# Side-chain replacements in a minibinder for a flavin reductase family protein

The target was a flavin reductase family protein from Betaproteobacteria.

Target sequence: MNFDPKNLPPMEYYQLMIGAIIPRPIAWISTLSSDGITNLAPYSFFTVASVVPPVLAVTHVNPRDQRKEKDTLRNLRETGECVVNIVDQAHAEIMNATCANYPAEVSEFDALGVGQVPSHRVRPPSVAGVPARFECTLRDILSIGGGPQGGHLMLLDVIHIDIRDDTLENGLLLPERVNAVGKLGADDYSTIHERFAYARPVIK

Starting binder sequence: GVGDYSGLTPEERAEKLAELREVLAWQVAELKAVRRALRRMRAAGNKNEKLRQFNVREARGVIALIRDTRANIQAVKQ

The two are predicted to dock like this:
Amino acid sequence: MNFDPKNLPPMEYYQLMIGAIIPRPIAWISTLSSDGITNLAPYSFFTVASVVPPVLAVTHVNPRDQRKEKDTLRNLRETGECVVNIVDQAHAEIMNATCANYPAEVSEFDALGVGQVPSHRVRPPSVAGVPARFECTLRDILSIGGGPQGGHLMLLDVIHIDIRDDTLENGLLLPERVNAVGKLGADDYSTIHERFAYARPVIK
Amino acid sequence: GVGDYSGLTPEERAEKLAELREVLAWQVAELKAVRRALRRMRAAGNKNEKLRQFNVREARGVIALIRDTRANIQAVKQ
Repeated sequence: MNFDPKNLPPMEYYQLMIGAIIPRPIAWISTLSSDGITNLAPYSFFTVASVVPPVLAVTHVNPRDQRKEKDTLRNLRETGECVVNIVDQAHAEIMNATCANYPAEVSEFDALGVGQVPSHRVRPPSVAGVPARFECTLRDILSIGGGPQGGHLMLLDVIHIDIRDDTLENGLLLPERVNAVGKLGADDYSTIHERFAYARPVIK
Repeated sequence: GVGDYSGLTPEERAEKLAELREVLAWQVAELKAVRRALRRMRAAGNKNEKLRQFNVREARGVIALIRDTRANIQAVKQ
């Protein structure tokens, strides 16, 4: 079937996009407010933006019905620091619970009992026990659309990388040991169960 | 820049006007958020010059977008 977004309500082509762009990696982002209150929220519009310099890209999408800045975005504007925590299957349920709409003065770490550890280079805590954590400073925020369901593309400079030792073999992360969850459409998630490999083609 | 709305029906004009007003409301809210960040940083002694320059640039960009959106609203009304 063929679709023109101009001929669909945003909710309909949104469902096509999130159903087709799968599995999506999850950035479970911890921040700290100017008042010292921690925040933790997941984002499934997440990828690497650059290797040199090392930059992550994470998109926040404005709520349809509510003109309220997300705590993650506010804390980034005010402090310029965050941690991107990679979510494995063991943390998937509690990560999903952090999607709830908590007041800004309530930390998801405290409300849900999420284990935390001090970060090395930034003030927001890291989530304890996750397979990988990226400590970041804010590089840029690009606003797209500017209204309901518009995007804020957050570009995050990586200044520290922490890898859980049991994911490594000979200096490389093993996917089955990372055991990351990916976001699917609707409320669905997946894990990495089946893998296959191809040699990178070489033209002579 | 300012669009050309001369070919719109009355119903299309009303829909476009509602759309632009909603975008404007979001832009005003974003400007307030950026200005809040600048005030909090000043209260903390402006210790992060890179972050301050970022927020100054963001505020200027949002102000420019507000001006464009207001101009488009006036153009739709004509």

All structures and binding changes described here were computed, not measured.

## Ala29 to Asp and Phe54 to Trp

The first design combined Ala29 to Asp in the binder's first helix with Phe54 to Trp in its second, and its predicted hold on the target was tighter. Ala29 had no steady partner, whereas Asp29 formed a salt bridge with target Arg67. Trp54 kept the old ring's contacts with target Leu138, Asp140 and Ile141, reached Arg77 and hydrogen-bonded to Asp140, which lost its salt bridge to binder Arg57.

Either replacement could have supplied the gain. Both were carried into the new parent, the best design so far and the base for further changes.

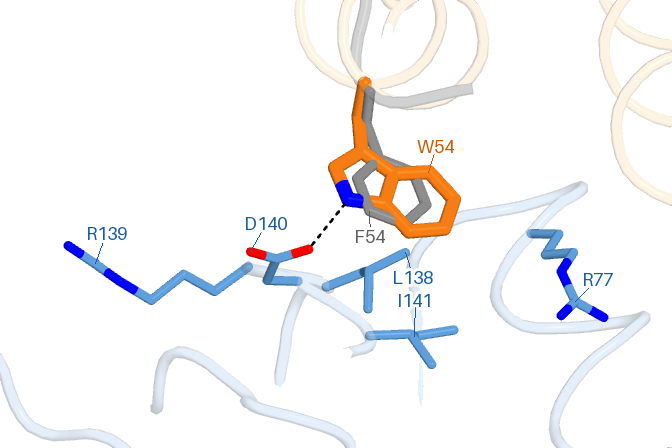
Phe54 to Trp, with the old side chain in gray, the new one in orange, and target Arg77, Leu138, Asp140 and Ile141 among the residues in blue. Dashes in these pictures mark polar contacts in a single prediction; the text counts only contacts that most of the models share.

## Trp26 to Tyr

Introduced into the parent, Trp26 to Tyr produced a loss in predicted binding. From the first helix, the tryptophan lay against target Asn62, Pro63, Arg67, Gly147 and Pro148. Tyrosine kept most of that packing and hydrogen-bonded to the backbone of target Pro63 and Gln66. Those bonds apparently could not make up for the broader indole ring, and Trp26 stayed.

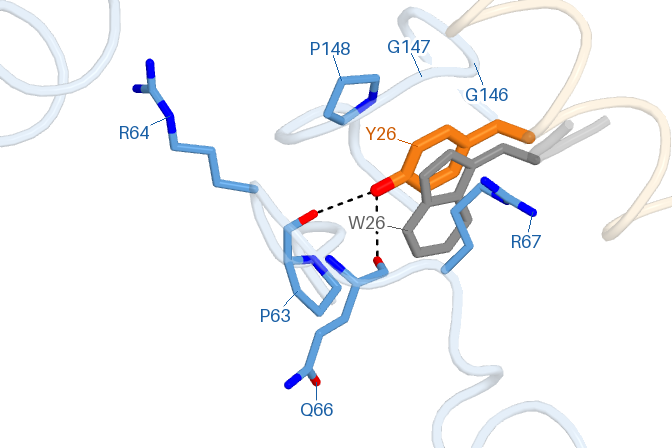
Trp26 to Tyr, with target Pro63, Gln66, Arg67, Gly147 and Pro148.

## Arg36 to Asn

Predicted binding after Arg36 to Asn was worse than the parent's. This first-helix arginine sat near the like charge of target Arg74 but formed a salt bridge with target Glu78. The shorter, neutral asparagine made no lasting contact, and binder Ala37 also lost touch with Glu78. The bridge was probably worth more than any repulsion cost, and Arg36 was kept.

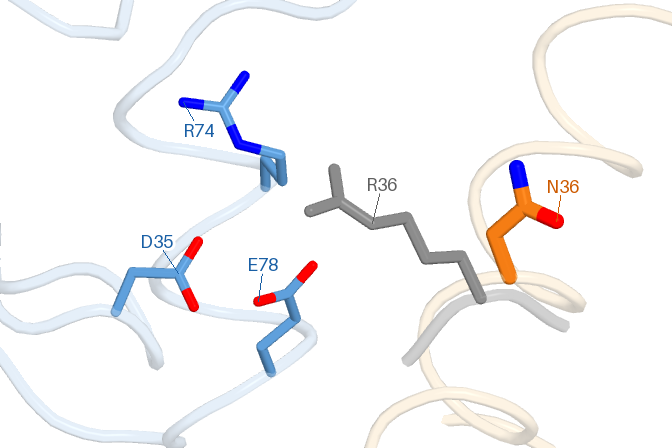
Arg36 to Asn, with target Asp35, Arg74 and Glu78.

## Arg40 to Leu

The next replacement was Arg40 to Leu, and the modelled hold became tighter. Arginine, late in the first helix, had paired with target Asp35 and rested against target Glu78. Leucine gave up the salt bridge but kept the packing. Elsewhere, binder Lys50 gained a salt bridge with target Asp157, while binder Glu30 lost a hydrogen bond to target His152.

A compact, helix-friendly side chain may have covered this spot at less cost than a long, flexible, charged one. Leu40 was carried forward.

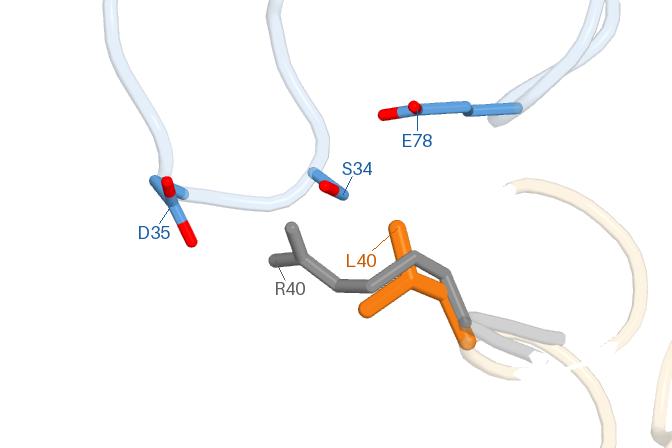
Arg40 to Leu, with target Ser34, Asp35 and Glu78.

## Asn48 to Tyr

Placed in the parent, Asn48 to Tyr produced a large loss in predicted binding. Asn48, in a binder loop, only grazed target Thr79, and tyrosine found no stable partner. The contacts did not explain so large a drop. Asparagine can adopt backbone shapes that most residues tolerate poorly, so it may have supported the turn between the helices. It was retained.

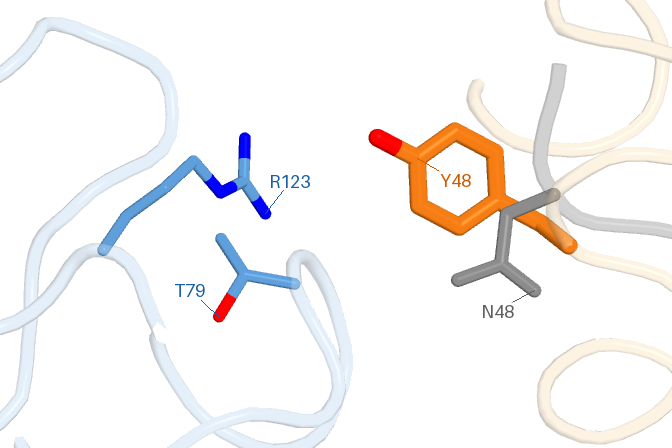
Asn48 to Tyr, with target Thr79 and Arg123.

## Glu22 to Asp

Computed binding after Glu22 to Asp was on par with the parent's. Both acids leaned on target Pro148 from the first helix, suggesting that this contact did not need glutamate's extra length. The parent kept Glu22.

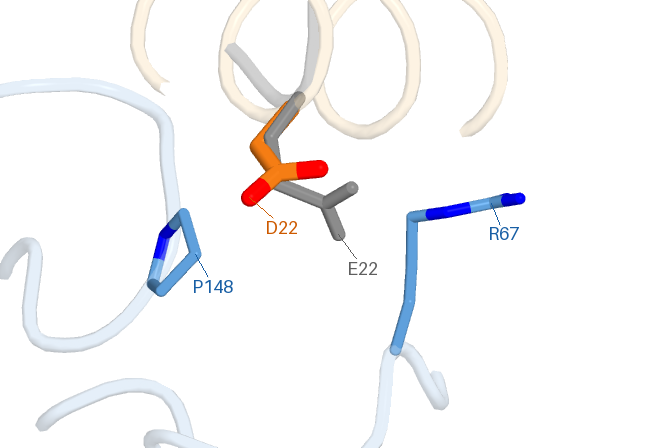
Glu22 to Asp, with target Arg67 and Pro148.

## Trp54 to Ala

Changing Trp54 to Ala made the predicted hold tighter. The tryptophan had covered target Arg77, Leu138, Asp140 and Ile141 and hydrogen-bonded to Asp140, whereas alanine merely brushed the target strand from Leu138 to Asp140. New contacts appeared along the binder's first helix, however: Val23 met target Gly147, Trp26 met target Gln66, and Gln27 hydrogen-bonded to the backbone of target Gly145.

Removing the bulky ring may have let the whole binder settle more comfortably. Ala54 joined the parent.

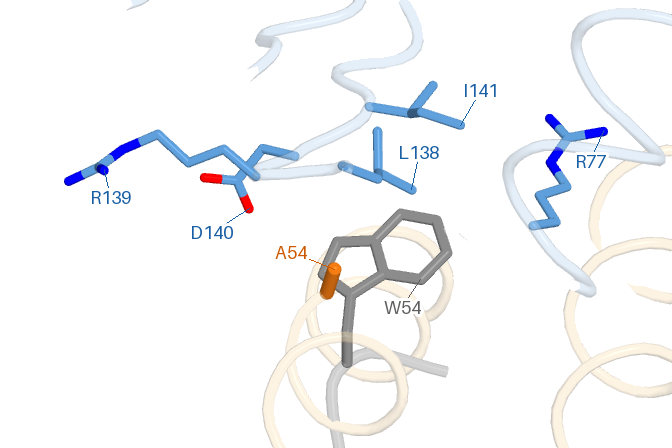
Trp54 to Ala, with target Arg77 and Leu138 through Ile141.

## Glu58 to Tyr

In this parent, Glu58 to Tyr produced no net change in predicted binding. The second-helix glutamate had formed a salt bridge with target Arg77 and touched target Ile141. Tyrosine packed against both, while binder Glu30 lost its own bridge to Arg77. The ring's packing may have offset the lost charge pairing. Glu58 remained.

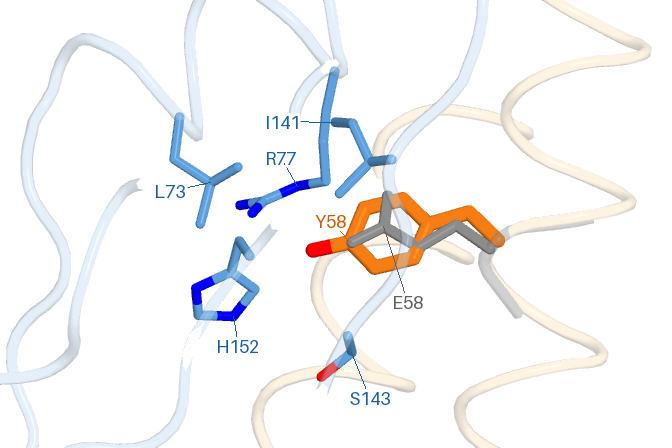
Glu58 to Tyr, with target Arg77, Ile141 and His152.

## Leu51 to Trp

Modelled binding after Leu51 to Trp was worse than the parent's. Leucine, early in the second helix, nestled against target Arg77, Thr79, Gly80 and Leu138. Tryptophan hydrogen-bonded to the Arg77 backbone and reached target Glu78, but no longer touched Leu138, and binder Lys50 lost its hydrogen bond to target Thr137. The larger side chain probably fitted this spot less well, and Leu51 was kept.

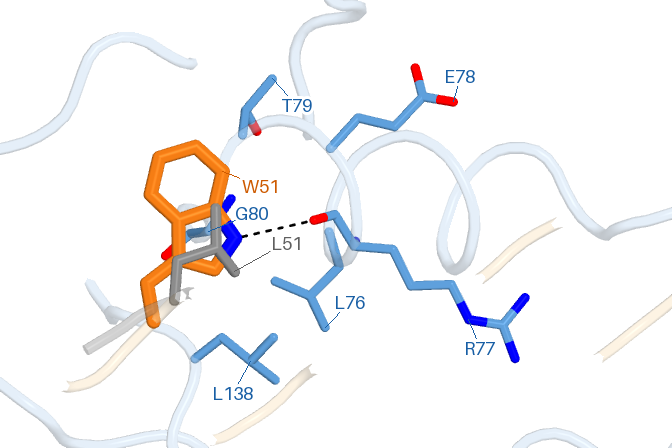
Leu51 to Trp, with target Leu76 through Gly80 and Leu138.

## Glu58 to Ser

With Glu58 to Ser, the predicted hold was neither tighter nor looser. Serine exchanged the salt bridge to target Arg77 for a hydrogen bond and gave up the contact with target Ile141. Together with the tyrosine design, this suggested that binder position 58 could meet the arginine in several ways without needing a charge. The parent was unchanged.

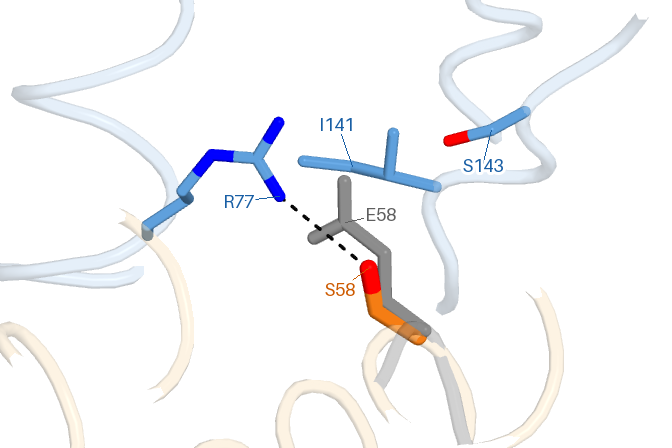
Glu58 to Ser, with target Arg77, Ile141 and Ser143.

## Gln27 to Phe and Asn55 to Leu

Introduced together, Gln27 to Phe and Asn55 to Leu produced a loss in computed binding. Both amides had hydrogen-bonded to the target's backbone, Gln27 from the first helix to Gly145 and Asn55 from the second to Arg77. Their hydrophobic replacements lay against the same residues but could not form those bonds, which may have left polar backbone groups covered and unsatisfied. Neither replacement was tested alone, and neither was kept.

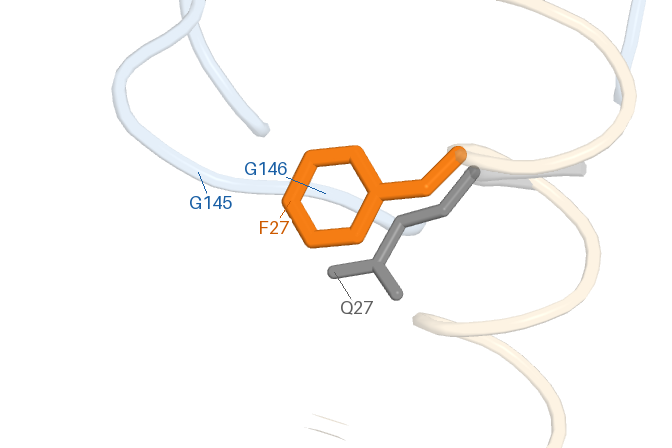
Gln27 to Phe, with target Gly145 and Gly146.

## Glu22 to Gln

Predicted binding after Glu22 to Gln was about level with the parent's. Glutamine rested on target Pro148 as both acids had, so charge seemed unimportant here. Elsewhere, binder Arg36 gained a salt bridge with target Glu69, and binder Glu30 lost its hydrogen bond to target Ser143. Glu22 stayed.

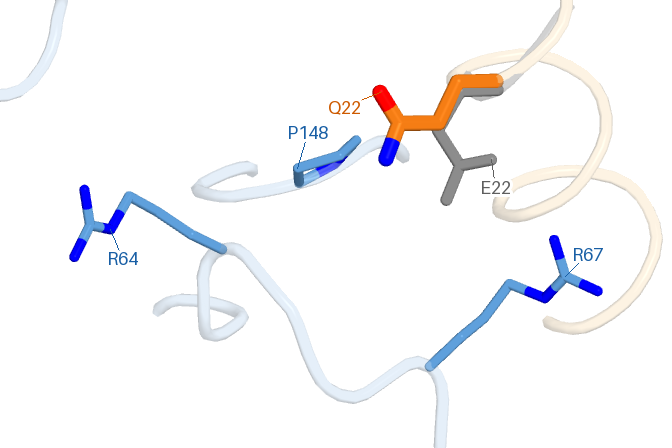
Glu22 to Gln, with target Arg64, Arg67 and Pro148.

## Ala37 to Tyr and Lys50 to Arg

This design paired Ala37 to Tyr with Lys50 to Arg, and the predicted hold was far looser. In the parent, first-helix Ala37 sat against target Arg77 and Glu78, while second-helix Lys50 hydrogen-bonded to target Thr137 and paired with target Asp157.

The variant could not be placed reliably on the target, so its contacts were unknown. A tyrosine crowding the space that alanine had occupied was a plausible cause, but the arginine could also have contributed. Both replacements were dropped.

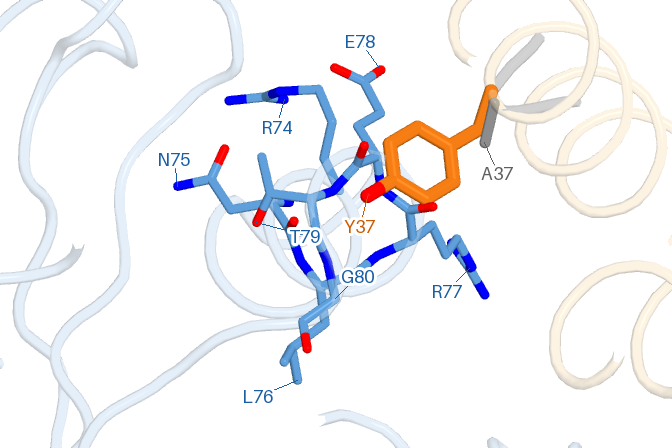
Ala37 to Tyr, with the variant laid onto the parent's pose beside target Arg74 through Gly80.

## Leu65 to Asn

Added to the parent, Leu65 to Asn produced no net change in modelled binding. The second-helix leucine had touched target Ser143, and asparagine hydrogen-bonded to that residue's backbone instead. The trade appeared roughly even, and Leu65 remained.

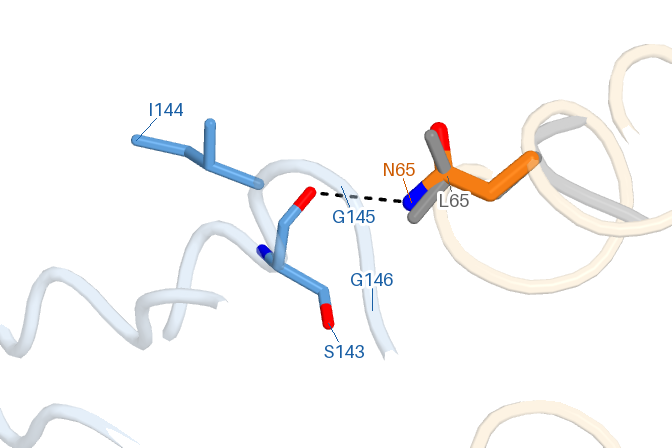
Leu65 to Asn, with target Ser143 through Gly146.

## Asp29 to Tyr and Leu40 to Lys

Predicted binding after Asp29 to Tyr and Leu40 to Lys was far worse than the parent's. Tyr29 touched target Gln66 and hydrogen-bonded to target Glu69, but the salt bridge to target Arg67 was gone, as was binder Trp26's packing on that arginine. Lys40 kept leucine's contact with target Glu78, adding a salt bridge to it and a hydrogen bond to target Ser34. Binder Glu30 lost its bond to target Ser143.

Releasing Arg67 may have been costly, and lysine may have shared the drawbacks of the earlier Arg40, but the effects could not be separated. Asp29 and Leu40 stayed.

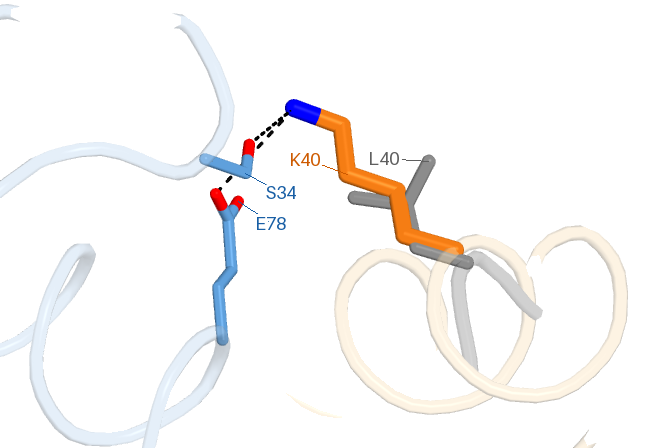
Leu40 to Lys, with target Ser34 and Glu78.

## Ala54 to Arg

Changing Ala54 to Arg made the computed hold looser. Where alanine had only skimmed the surface, arginine lay along target Leu138 through Ile141 and formed a salt bridge with Asp140. It also brought positive charge close to target Arg77, and binder Gln27, Lys50 and Arg57 lost hydrogen bonds to the target. As with tryptophan, bulk here seemed to gain local contacts at the expense of others. Ala54 was kept.

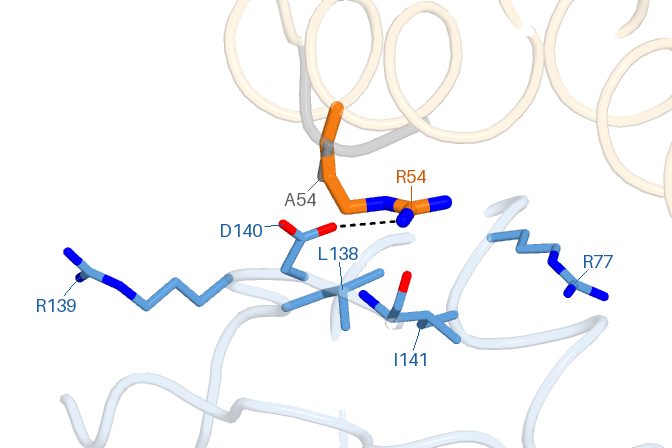
Ala54 to Arg, with target Arg77 and Leu138 through Ile141.

## Ala25 to Met

Introduced into the parent, Ala25 to Met left predicted binding about the same. The first-helix alanine had scarcely reached target Arg67, whereas methionine packed against it. With binder Trp26 and Asp29 already engaging that arginine, further contact may have added little. The replacement was not carried forward.

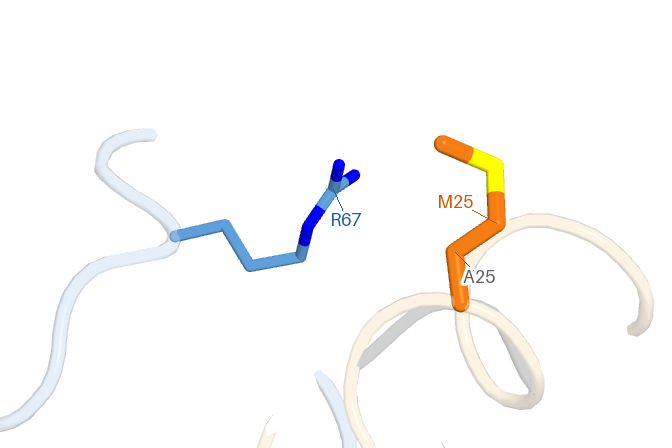
Ala25 to Met, with target Arg67.

## The best design: Ala29 to Asp, Arg40 to Leu and Phe54 to Ala

The highest-ranked design was the parent formed by Trp54 to Ala. It differed from the start in carrying Asp29, Leu40 and Ala54. Its predicted binding was far better than the starting binder's, and its interface was modelled with confidence.

Final binder sequence: GVGDYSGLTPEERAEKLAELREVLAWQVDELKAVRRALRLMRAAGNKNEKLRQANVREARGVIALIRDTRANIQAVKQ

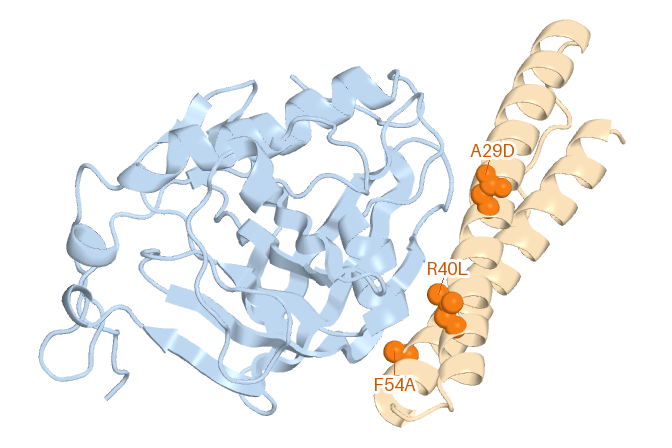
The whole final complex, with the target in pale blue, the binder in pale orange and the side chains that differ from the start as orange spheres.

## What this target wants from a binder

On the binder's first helix, the predictions favored a broad aromatic, Trp26, against the target loops bearing Arg67 and Pro148. They also favored designs with Asp29 pairing with that arginine, although this position was never changed alone. Around target Glu78, the preferred combination was a positive Arg36, a small Ala37 and a nonpolar Leu40, with the case for alanine resting on a paired replacement.

On the second helix, they favored a medium-sized hydrophobic Leu51 near target Gly80 and Leu138, and a small Ala54 facing the strand around target Asp140. Binder Gln27 and Asn55, tested together, did better as hydrogen-bond partners for the target backbone than hydrophobic substitutes did. Binder Glu30 and Lys50 supplied salt bridges to target Arg77 and Asp157, respectively, though their individual worth was not tested. Binder positions 22, 25, 58 and 65 tolerated the replacements tried.

The predictions argued against bulky side chains at binder positions 51 and 54, and possibly 37, against tyrosine in place of the loop's Asn48, and against a long positive side chain at 40. Extra contacts from one side chain were a poor guide to predicted binding when they cost contacts elsewhere.